# Tuning a minibinder against an NAD(P)H-dependent oxidoreductase

The starting design was an 89-residue minibinder that laid its second and third helices against an NAD(P)H-dependent oxidoreductase from Micrococcaceae. Every structure and binding effect described here was computed rather than measured.

Target sequence: MTEHNDTTADQLPRLGVVIGSIRTPRKADSVADWVRKHLEAHDYPAEFTVLDLKDFELPPLEHFNQHSDQHAPADLVRWRDAVDGCEGFLFITPEYNRAAPGYFKNAYDLLDVQWKHKPVGFISYGGVGGARAVDQWRVSMAPYGMYTIGQQILLYNRYDFDSDTLQVNDRHEKSLGKLLEELHRLTVATRPLRQN

Starting design: IEGLIRGFRAQLAAIRAIPNPDKRDNELEALMLALFLAFDDIEQGVKNSPFGSTPAGKQFLKDLRAKQKELREEIEQGFKEVDAEEKAQ

This is the structural model for those sequences.
């Protein structure tokens, strides 16, 4: 029998906005700033946390035993705990060489159960809007039980940016609103799968 | 190139005739991606060939980018029509 005093269903979902570029300068800063301003202008029933990969010195997967925390670097522990604390994600991802960025892919590969049964939406950018990188993310995520949201936001380098600055328009705002509503809805809907 | 452009314009005309604006919007986004994928393949092919480093090849790339912009603007007009229908509701 489910007790009414269990407030897990009443807690606002914690959603992670993952900034997937570690370049300086990077278009991802302008994209993340857009998301932040959008969230400030709207009242979503969720807590948003920025997970900026630049803030984490992560080891290569080949240097780490995933079955032991015993000598895990502090930044890997910090990354794991941050991801574990989120119930769903918005990936801001560039496309490098028709694929997901290596550092971001490594950050994903370093974790296991922390991704399981969590939805993810995509904002990508590149010469073809990052479409190829997102296709690869969907393939990578399927075996581990993540739920990739079909709607995606593709930002085209030549047209949507002036240098590194995103030129936000009404269509961008409409698309982000729809994506965030779906992300929130799926995060709440899948919560029972993550309990226990 | 000419056949590719006519193909995109024919698809755009068919999409703009779709009565459901949500479906039309989704098809316009798919067409936009198809445009950028097709032109990227052509652009990379020319850039990676000896032709691409000639004055004629460089002019071809310039004309290609101008055409891509022109077609993108035609698709954007379709998006504006969807947005106008939503505001009128």
């Amino acid at each position: 029998m489910t007790e009414h005093n269990d407030t897990t269903a009443d807690q606002l979902p914690r959603l992670g906005v993952v900034i997937g570029s570690i370049r300086t300068p990077r278009k991802a800063d302008s994209v993340a700033d857009w998301v932040r301003k959008h969230l400030e202008a709207h009242d979503y029933p969720a807590e948003f946390t920025v997970l900026d990969l630049k803030d984490f010195e992560l080891p290569p997967l080949e240097h780490f035993n995933q079955h032991s925390d015993q000598h895990a670097p502090a930044d890997l522990v910090r990354w794991r705990d941050a991801v574990d604390g989120c119930e769903g994600f918005l990936f801001i991802t560039p496309e490098y060489n028709r694929a997901a960025p290596g550092y971001f892919k490594n950050a994903y590969d370093l974790l296991d159960v922390q991704w399981k049964h969590k939805p993810v939406g995509f904002i990508s950018y590149g010469g073809v809007g990052g479409a190829r990188a997102v296709d690869q993310w969907r393939v990578s995520m399927a075996p581990y039980g993540m739920y990739t949201i079909g709607q995606q936001i593709l930002l085209y380098n030549r047209y949507d940016f002036d240098s590194d600055t995103l030129q936000v328009n009404d269509r961008h705002e409409k698309s982000l609103g729809k994506l965030l509503e779906e992300l929130h809805r799926l995060t709440v809907a899948t919560r029972p799968l993550r309990q226990n | 190139i000419e056949g590719l452009i006519r193909g995109f314009r024919a698809q755009l005309a068919a999409i703009r005739a779709i009565p459901n604006p949500d479906k039309r919007d989704n098809e316009l986004e798919a067409l936009m991606l198809a445009l950028f994928l097709a032109f990227d393949d052509i652009e990379q092919g020319v850039k990676n060939s000896p032709f691409g480093s000639t004055p004629a090849g460089k002019q071809f790339l310039k004309d290609l980018r101008a055409k891509q912009k022109e077609l993108r603007e035609e698709i954007e007009q379709g998006f504006k029509e969807v947005d106008a229908e939503e505001k009128a509701q």

In the middle of the interface, the binder's Met32, Leu33, Phe36 and Leu37 covered a hydrophobic patch formed by the target's Val128, Ala131, Leu154 and Tyr156. Around it, acidic binder side chains paired with a positively charged rim: the target's Arg98, Arg132, Arg158, Arg171 and Lys174.

Each round made one or more changes to the current lead, meaning the best design so far, and was compared with it.

## Round 1: E76D

E76D, in helix 3, left predicted binding about the same. Neither the glutamate nor the shorter aspartate kept a steady contact with the target, so there was apparently little to lose. The starting design remained the current lead.

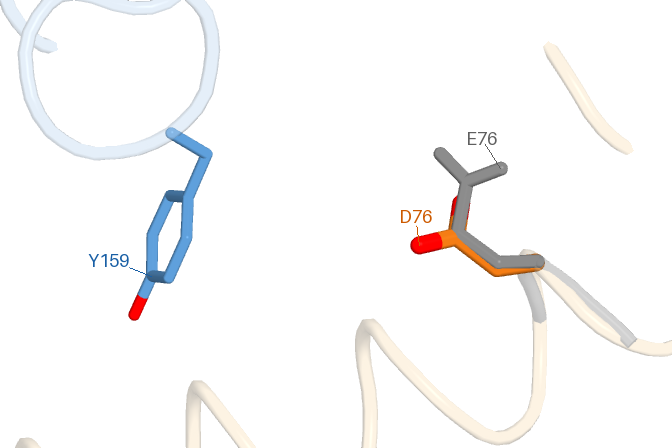
E76D near the target's Tyr159, with the old side chain in gray, the new one in orange and the target's residues in blue. Only one of the repeated predictions is pictured each time, with dashes for its possible hydrogen bonds; the text counts only contacts that most of the models share.

## Round 2: E29V, F36Q and E86R

Together, E29V, F36Q and E86R scored far below the current lead and were dropped. The binder's Glu29 and Glu86 had formed salt bridges with the target's Arg171 and Lys174, while Phe36 had rested against the target's Val128 and Tyr156. The variant could not be placed reliably, so its contacts are unknown. Removing an acid, making a central residue polar and reversing a charge could each have hurt.

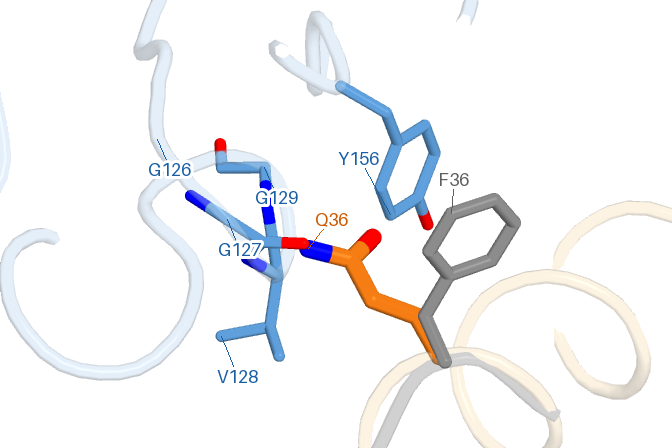
F36Q, with the variant laid onto the earlier design's pose, beside the target's Val128 and Tyr156.

## Round 3: L37W, R65Q and E73L

With L37W, R65Q and E73L, the modelled interaction hardly changed. Trp37 kept the leucine's contact with the target's Val128 and also reached its Arg132. Gln65 still lay against the target's Arg158, without arginine's opposing positive charge, but the binder's Gln68 lost its hydrogen bond to that residue. Position 73 stayed out of contact. Gains and losses may have cancelled, and the changes were not kept.

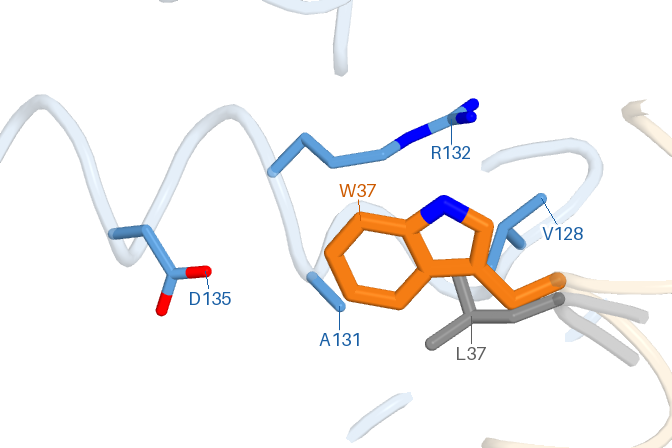
L37W beside the target's Val128, Ala131, Arg132 and Asp135.

## Round 4: E29L, R72Y and F79D

E29L, R72Y and F79D were predicted to diminish binding and were set aside. Much of the difference centred on the target's Arg171. Leu29 touched it but could not replace the glutamate's salt bridge, Asp79 only grazed it where phenylalanine had packed, and the binder's Asp25 and Asp83 stopped pairing with it. Tyr72 hydrogen-bonded to the target's Asp160 and Arg171, which apparently did not make up the loss.

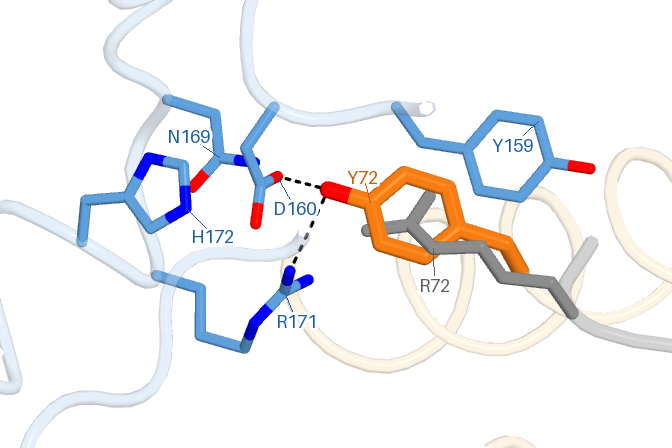
R72Y among the target's Tyr159, Asp160 and Arg171.

## Round 5: E86Q

E86Q scored level with the current lead, which stayed in place. In helix 3, the salt bridge to the target's Lys174 became a hydrogen bond, suggesting that a neutral polar partner was enough for this lysine.

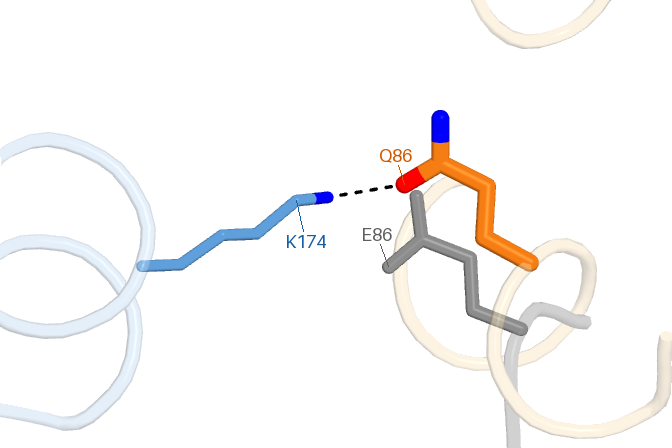
E86Q next to the target's Lys174.

## Round 6: E29D, M32R and E86N

After E29D, M32R and E86N, the modelled interaction got weaker, and none was kept. The shorter Asp29 lost the salt bridge to the target's Arg171, and Asn86 scarcely reached the target's Lys174. Arg32 only brushed the target's Tyr156, where methionine had fitted against the ring. Lost reach and a charge on the hydrophobic patch are both plausible causes.

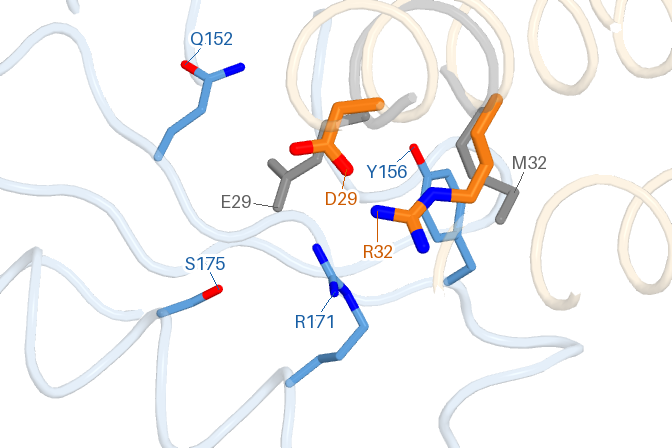
M32R and E29D facing the target's Tyr156 and Arg171.

## Round 7: R65L

R65L was predicted to boost binding and gave a new current lead. Arg65, in helix 3, had pressed against the target's Arg158, bringing like charges together. Leucine kept the packing without the charge, and the binder's Gln68 gained a hydrogen bond to the target's Tyr159. Relief of repulsion may have helped in this setting, although glutamine had also removed the charge in round 3 with no net gain.

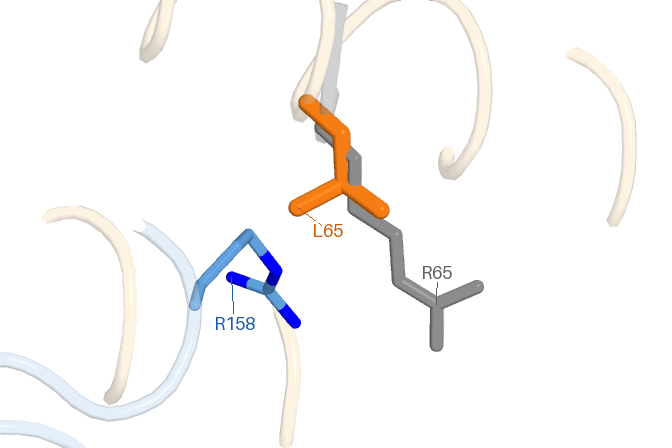
R65L beside the target's Arg158.

## Round 8: E73D

E73D made no clear difference to predicted binding and was not adopted. Neither acid engaged the target from this spot in helix 3. Some charge pairs shifted elsewhere, with the binder's Asp25 moving from the target's Arg171 to its Lys174.

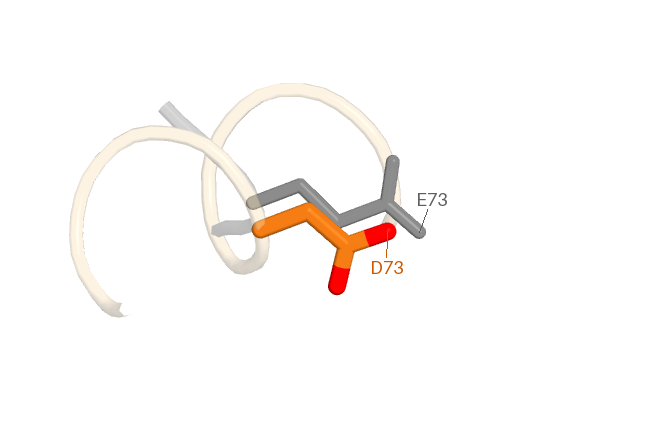
E73D, with no target residue close enough to be drawn.

## Round 9: F36Y

F36Y scored below the current lead, so phenylalanine stayed. From the middle of helix 2, Phe36 had touched the target's Val128, Tyr156 and Tyr159. Tyrosine kept the aromatic neighbours but lost Val128, and the binder's Met32 came away from the target's Tyr156. The added hydroxyl needs both room and a polar partner, and probably fitted this hydrophobic site poorly.

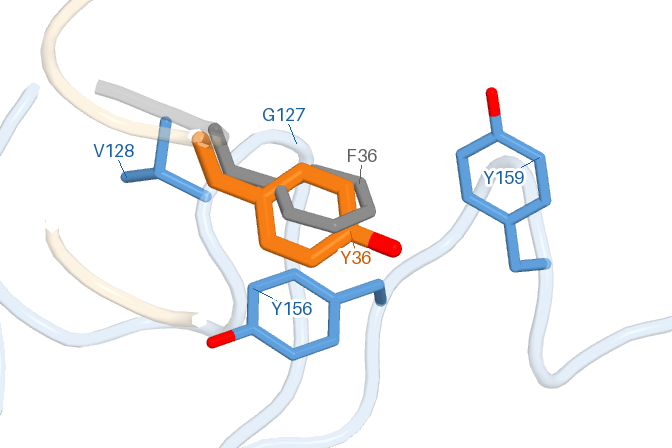
F36Y among the target's Gly127, Val128, Tyr156 and Tyr159.

## Round 10: F79L

With F79L, predicted binding held steady, and the current lead was retained. Leucine lay against the target's Arg171 as phenylalanine had, so this helix 3 contact did not seem to require an aromatic ring.

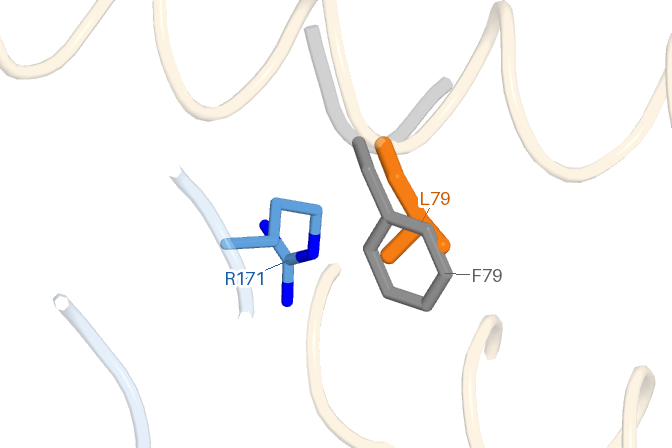
F79L next to the target's Arg171.

## Round 11: D83I

D83I made the modelled interaction stronger and was carried forward. Near the end of helix 3, Asp83 had formed a salt bridge with the target's Lys174. Isoleucine instead packed against both that lysine and the target's Asp170, while the binder's Asp25 switched from the target's Arg171 to Lys174. Charged residues have carbon stems too, and a nonpolar side chain may have suited this mixed-charge spot better than an acid.

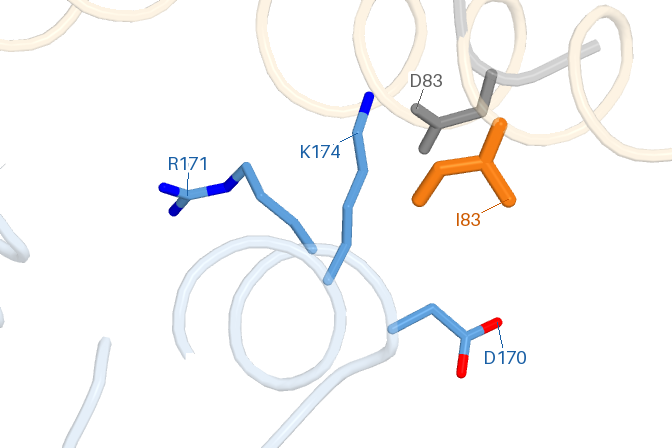
D83I beside the target's Asp170, Arg171 and Lys174.

## Round 12: M32L, D40Y and L65R

The combination of M32L, D40Y and L65R was predicted to diminish binding sharply and was discarded. Leu32 preserved the contact with the target's Tyr156. Tyr40 still touched the target's Val128 but gave up the aspartate's salt bridge to its Arg132, and Arg65 again put positive charge beside the target's Arg158. A poorer charge match is a reasonable explanation, though no single change can be blamed.

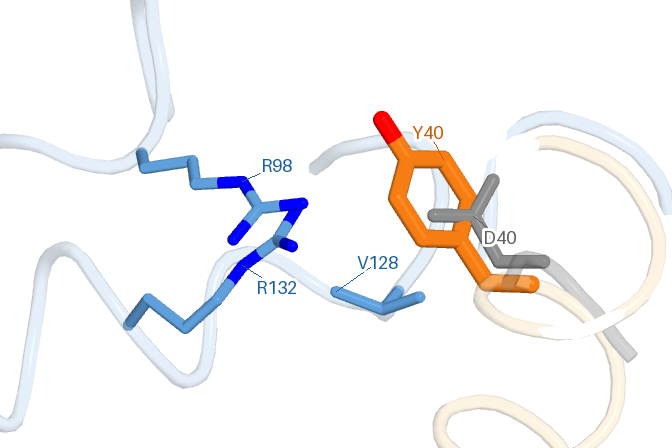
D40Y near the target's Arg98, Val128 and Arg132.

## Round 13: E29H

E29H scored about the same as the current lead and was not kept. In helix 2, the salt bridge to the target's Arg171 gave way to glancing contacts with that arginine and the target's Ser175. The binder's Ile83 also gained contact with the arginine. The charge at position 29 therefore looked dispensable here.

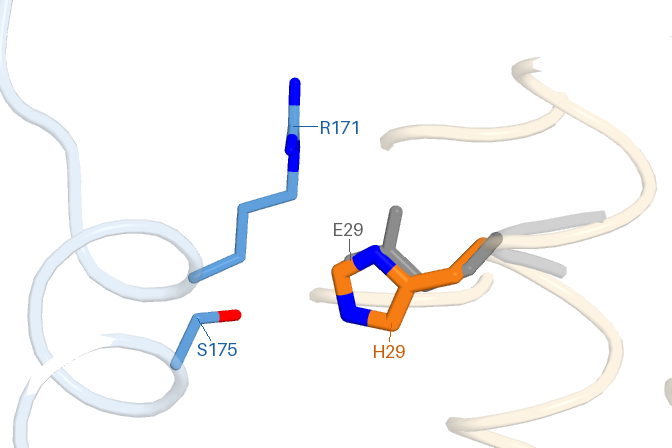
E29H facing the target's Arg171 and Ser175.

## Round 14: P21L, E29H and R72A

P21L, E29H and R72A together scored above the current lead, and all three were carried forward. Position 21 had no lasting target contact before or after, and His29 now rested on the target's Arg171. Ala72 kept contact with the target's Tyr159 while shedding both a salt bridge to its Asp160 and a like-charge encounter with its Arg171.

The binder's Glu76 gained packing and a hydrogen bond with the target's Tyr159, as the binder's Gln68 let go. Trimming Arg72 may have allowed that rearrangement. E29H alone had been neutral, but the contributions of P21L and R72A were not separated.

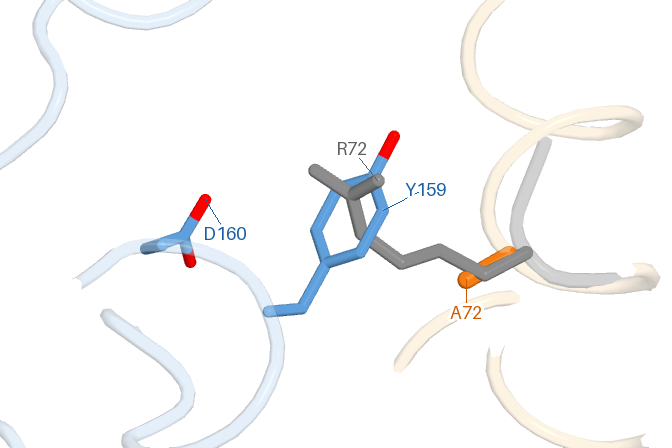
R72A beside the target's Tyr159 and Asp160.

## Round 15: K47W

K47W left the modelled interaction essentially unchanged and was not adopted. Lys47, in helix 2, had sat near the target's similarly charged Arg158, whereas tryptophan found no stable contact. Any repulsion from the lysine seemed to cost little.

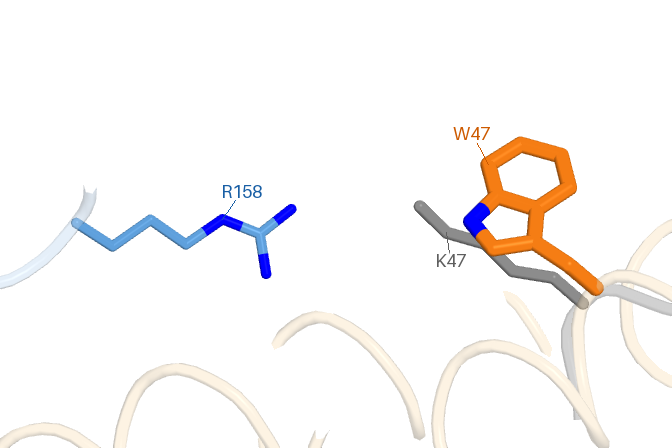
K47W near the target's Arg158.

## Round 16: L37S

L37S was predicted neither to boost nor to diminish binding, and leucine stayed. Serine only skimmed the target's Val128, which leucine had covered. The binder's Phe36 and Asp40 also touched that valine, perhaps making position 37 forgiving.

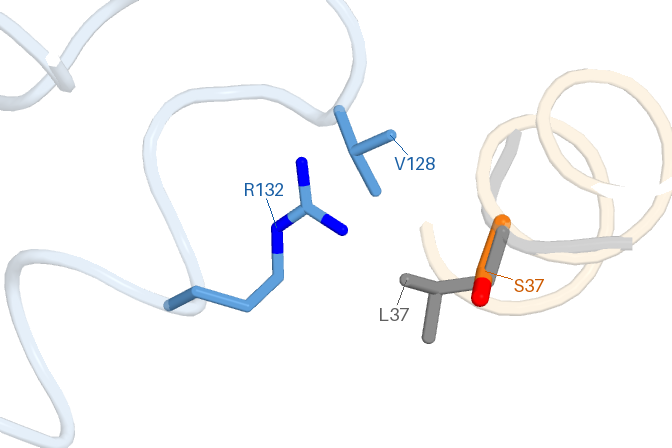
L37S beside the target's Val128 and Arg132.

## Round 17: L65R

On its own, L65R scored on a par with the current lead, which kept its leucine. Arginine retained the packing against the target's Arg158 and brought back the like charge. The contacts do not explain why this position mattered in round 7 but not here; its effect may depend on the surrounding sequence.

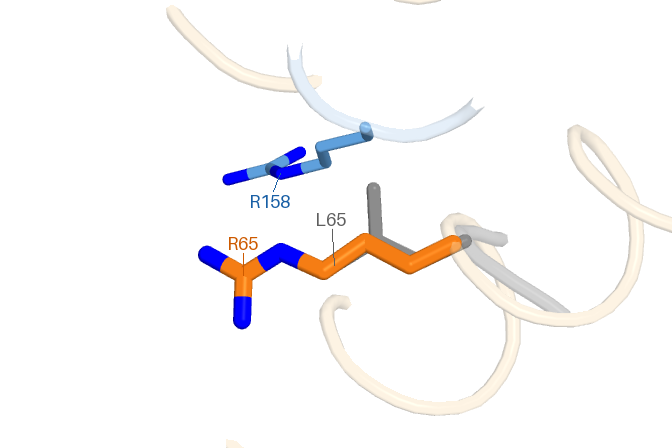
L65R next to the target's Arg158.

## The final design

The best design was the one from round 14. It carried P21L, E29H, R65L, R72A and D83I, and scored far above the start, with a confidently predicted interface.

Final sequence: IEGLIRGFRAQLAAIRAIPNLDKRDNELHALMLALFLAFDDIEQGVKNSPFGSTPAGKQFLKDLLAKQKELAEEIEQGFKEVIAEEKAQ

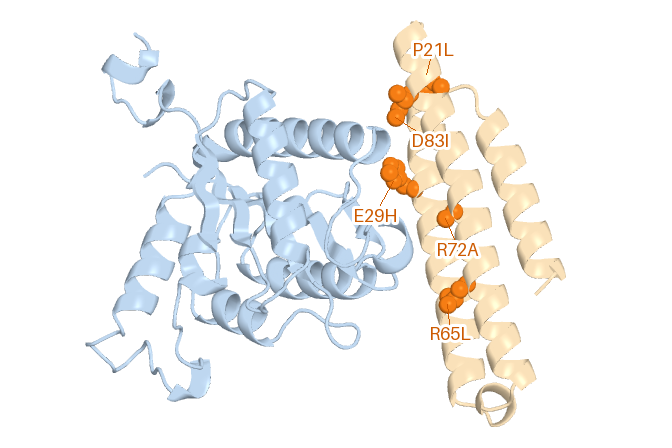
The whole final complex, with the target in pale blue, the binder in pale orange and the side chains that differ from the start as orange spheres.

## What this target wants from a binder

The predictions favor a hydrophobic centre on helix 2, with the binder's Met32, Leu33 and Phe36 covering the target's Val128, Ala131, Leu154, Tyr156 and Tyr159. The clearest preference was for phenylalanine over tyrosine at position 36. Leu33 was never varied, and position 37 tolerated even serine.

On helix 3, they favor nonpolar side chains against the rim: isoleucine at 83 by the target's Asp170, phenylalanine or leucine at 79 on its Arg171 and, less consistently, leucine at 65 on its Arg158. Alanine at 72 and histidine at 29 were favored as part of a group with leucine at 21.

Acids complete the modelled interface, with the binder's Asp25, Glu43, Glu76 and Glu86 pairing with the target's lysines and arginines, although individual salt bridges were often replaceable. The predictions argue against polar or charged side chains at 32 and 36, and against combinations that strip salt bridges while adding positive charge, though much of that evidence came from changes made together.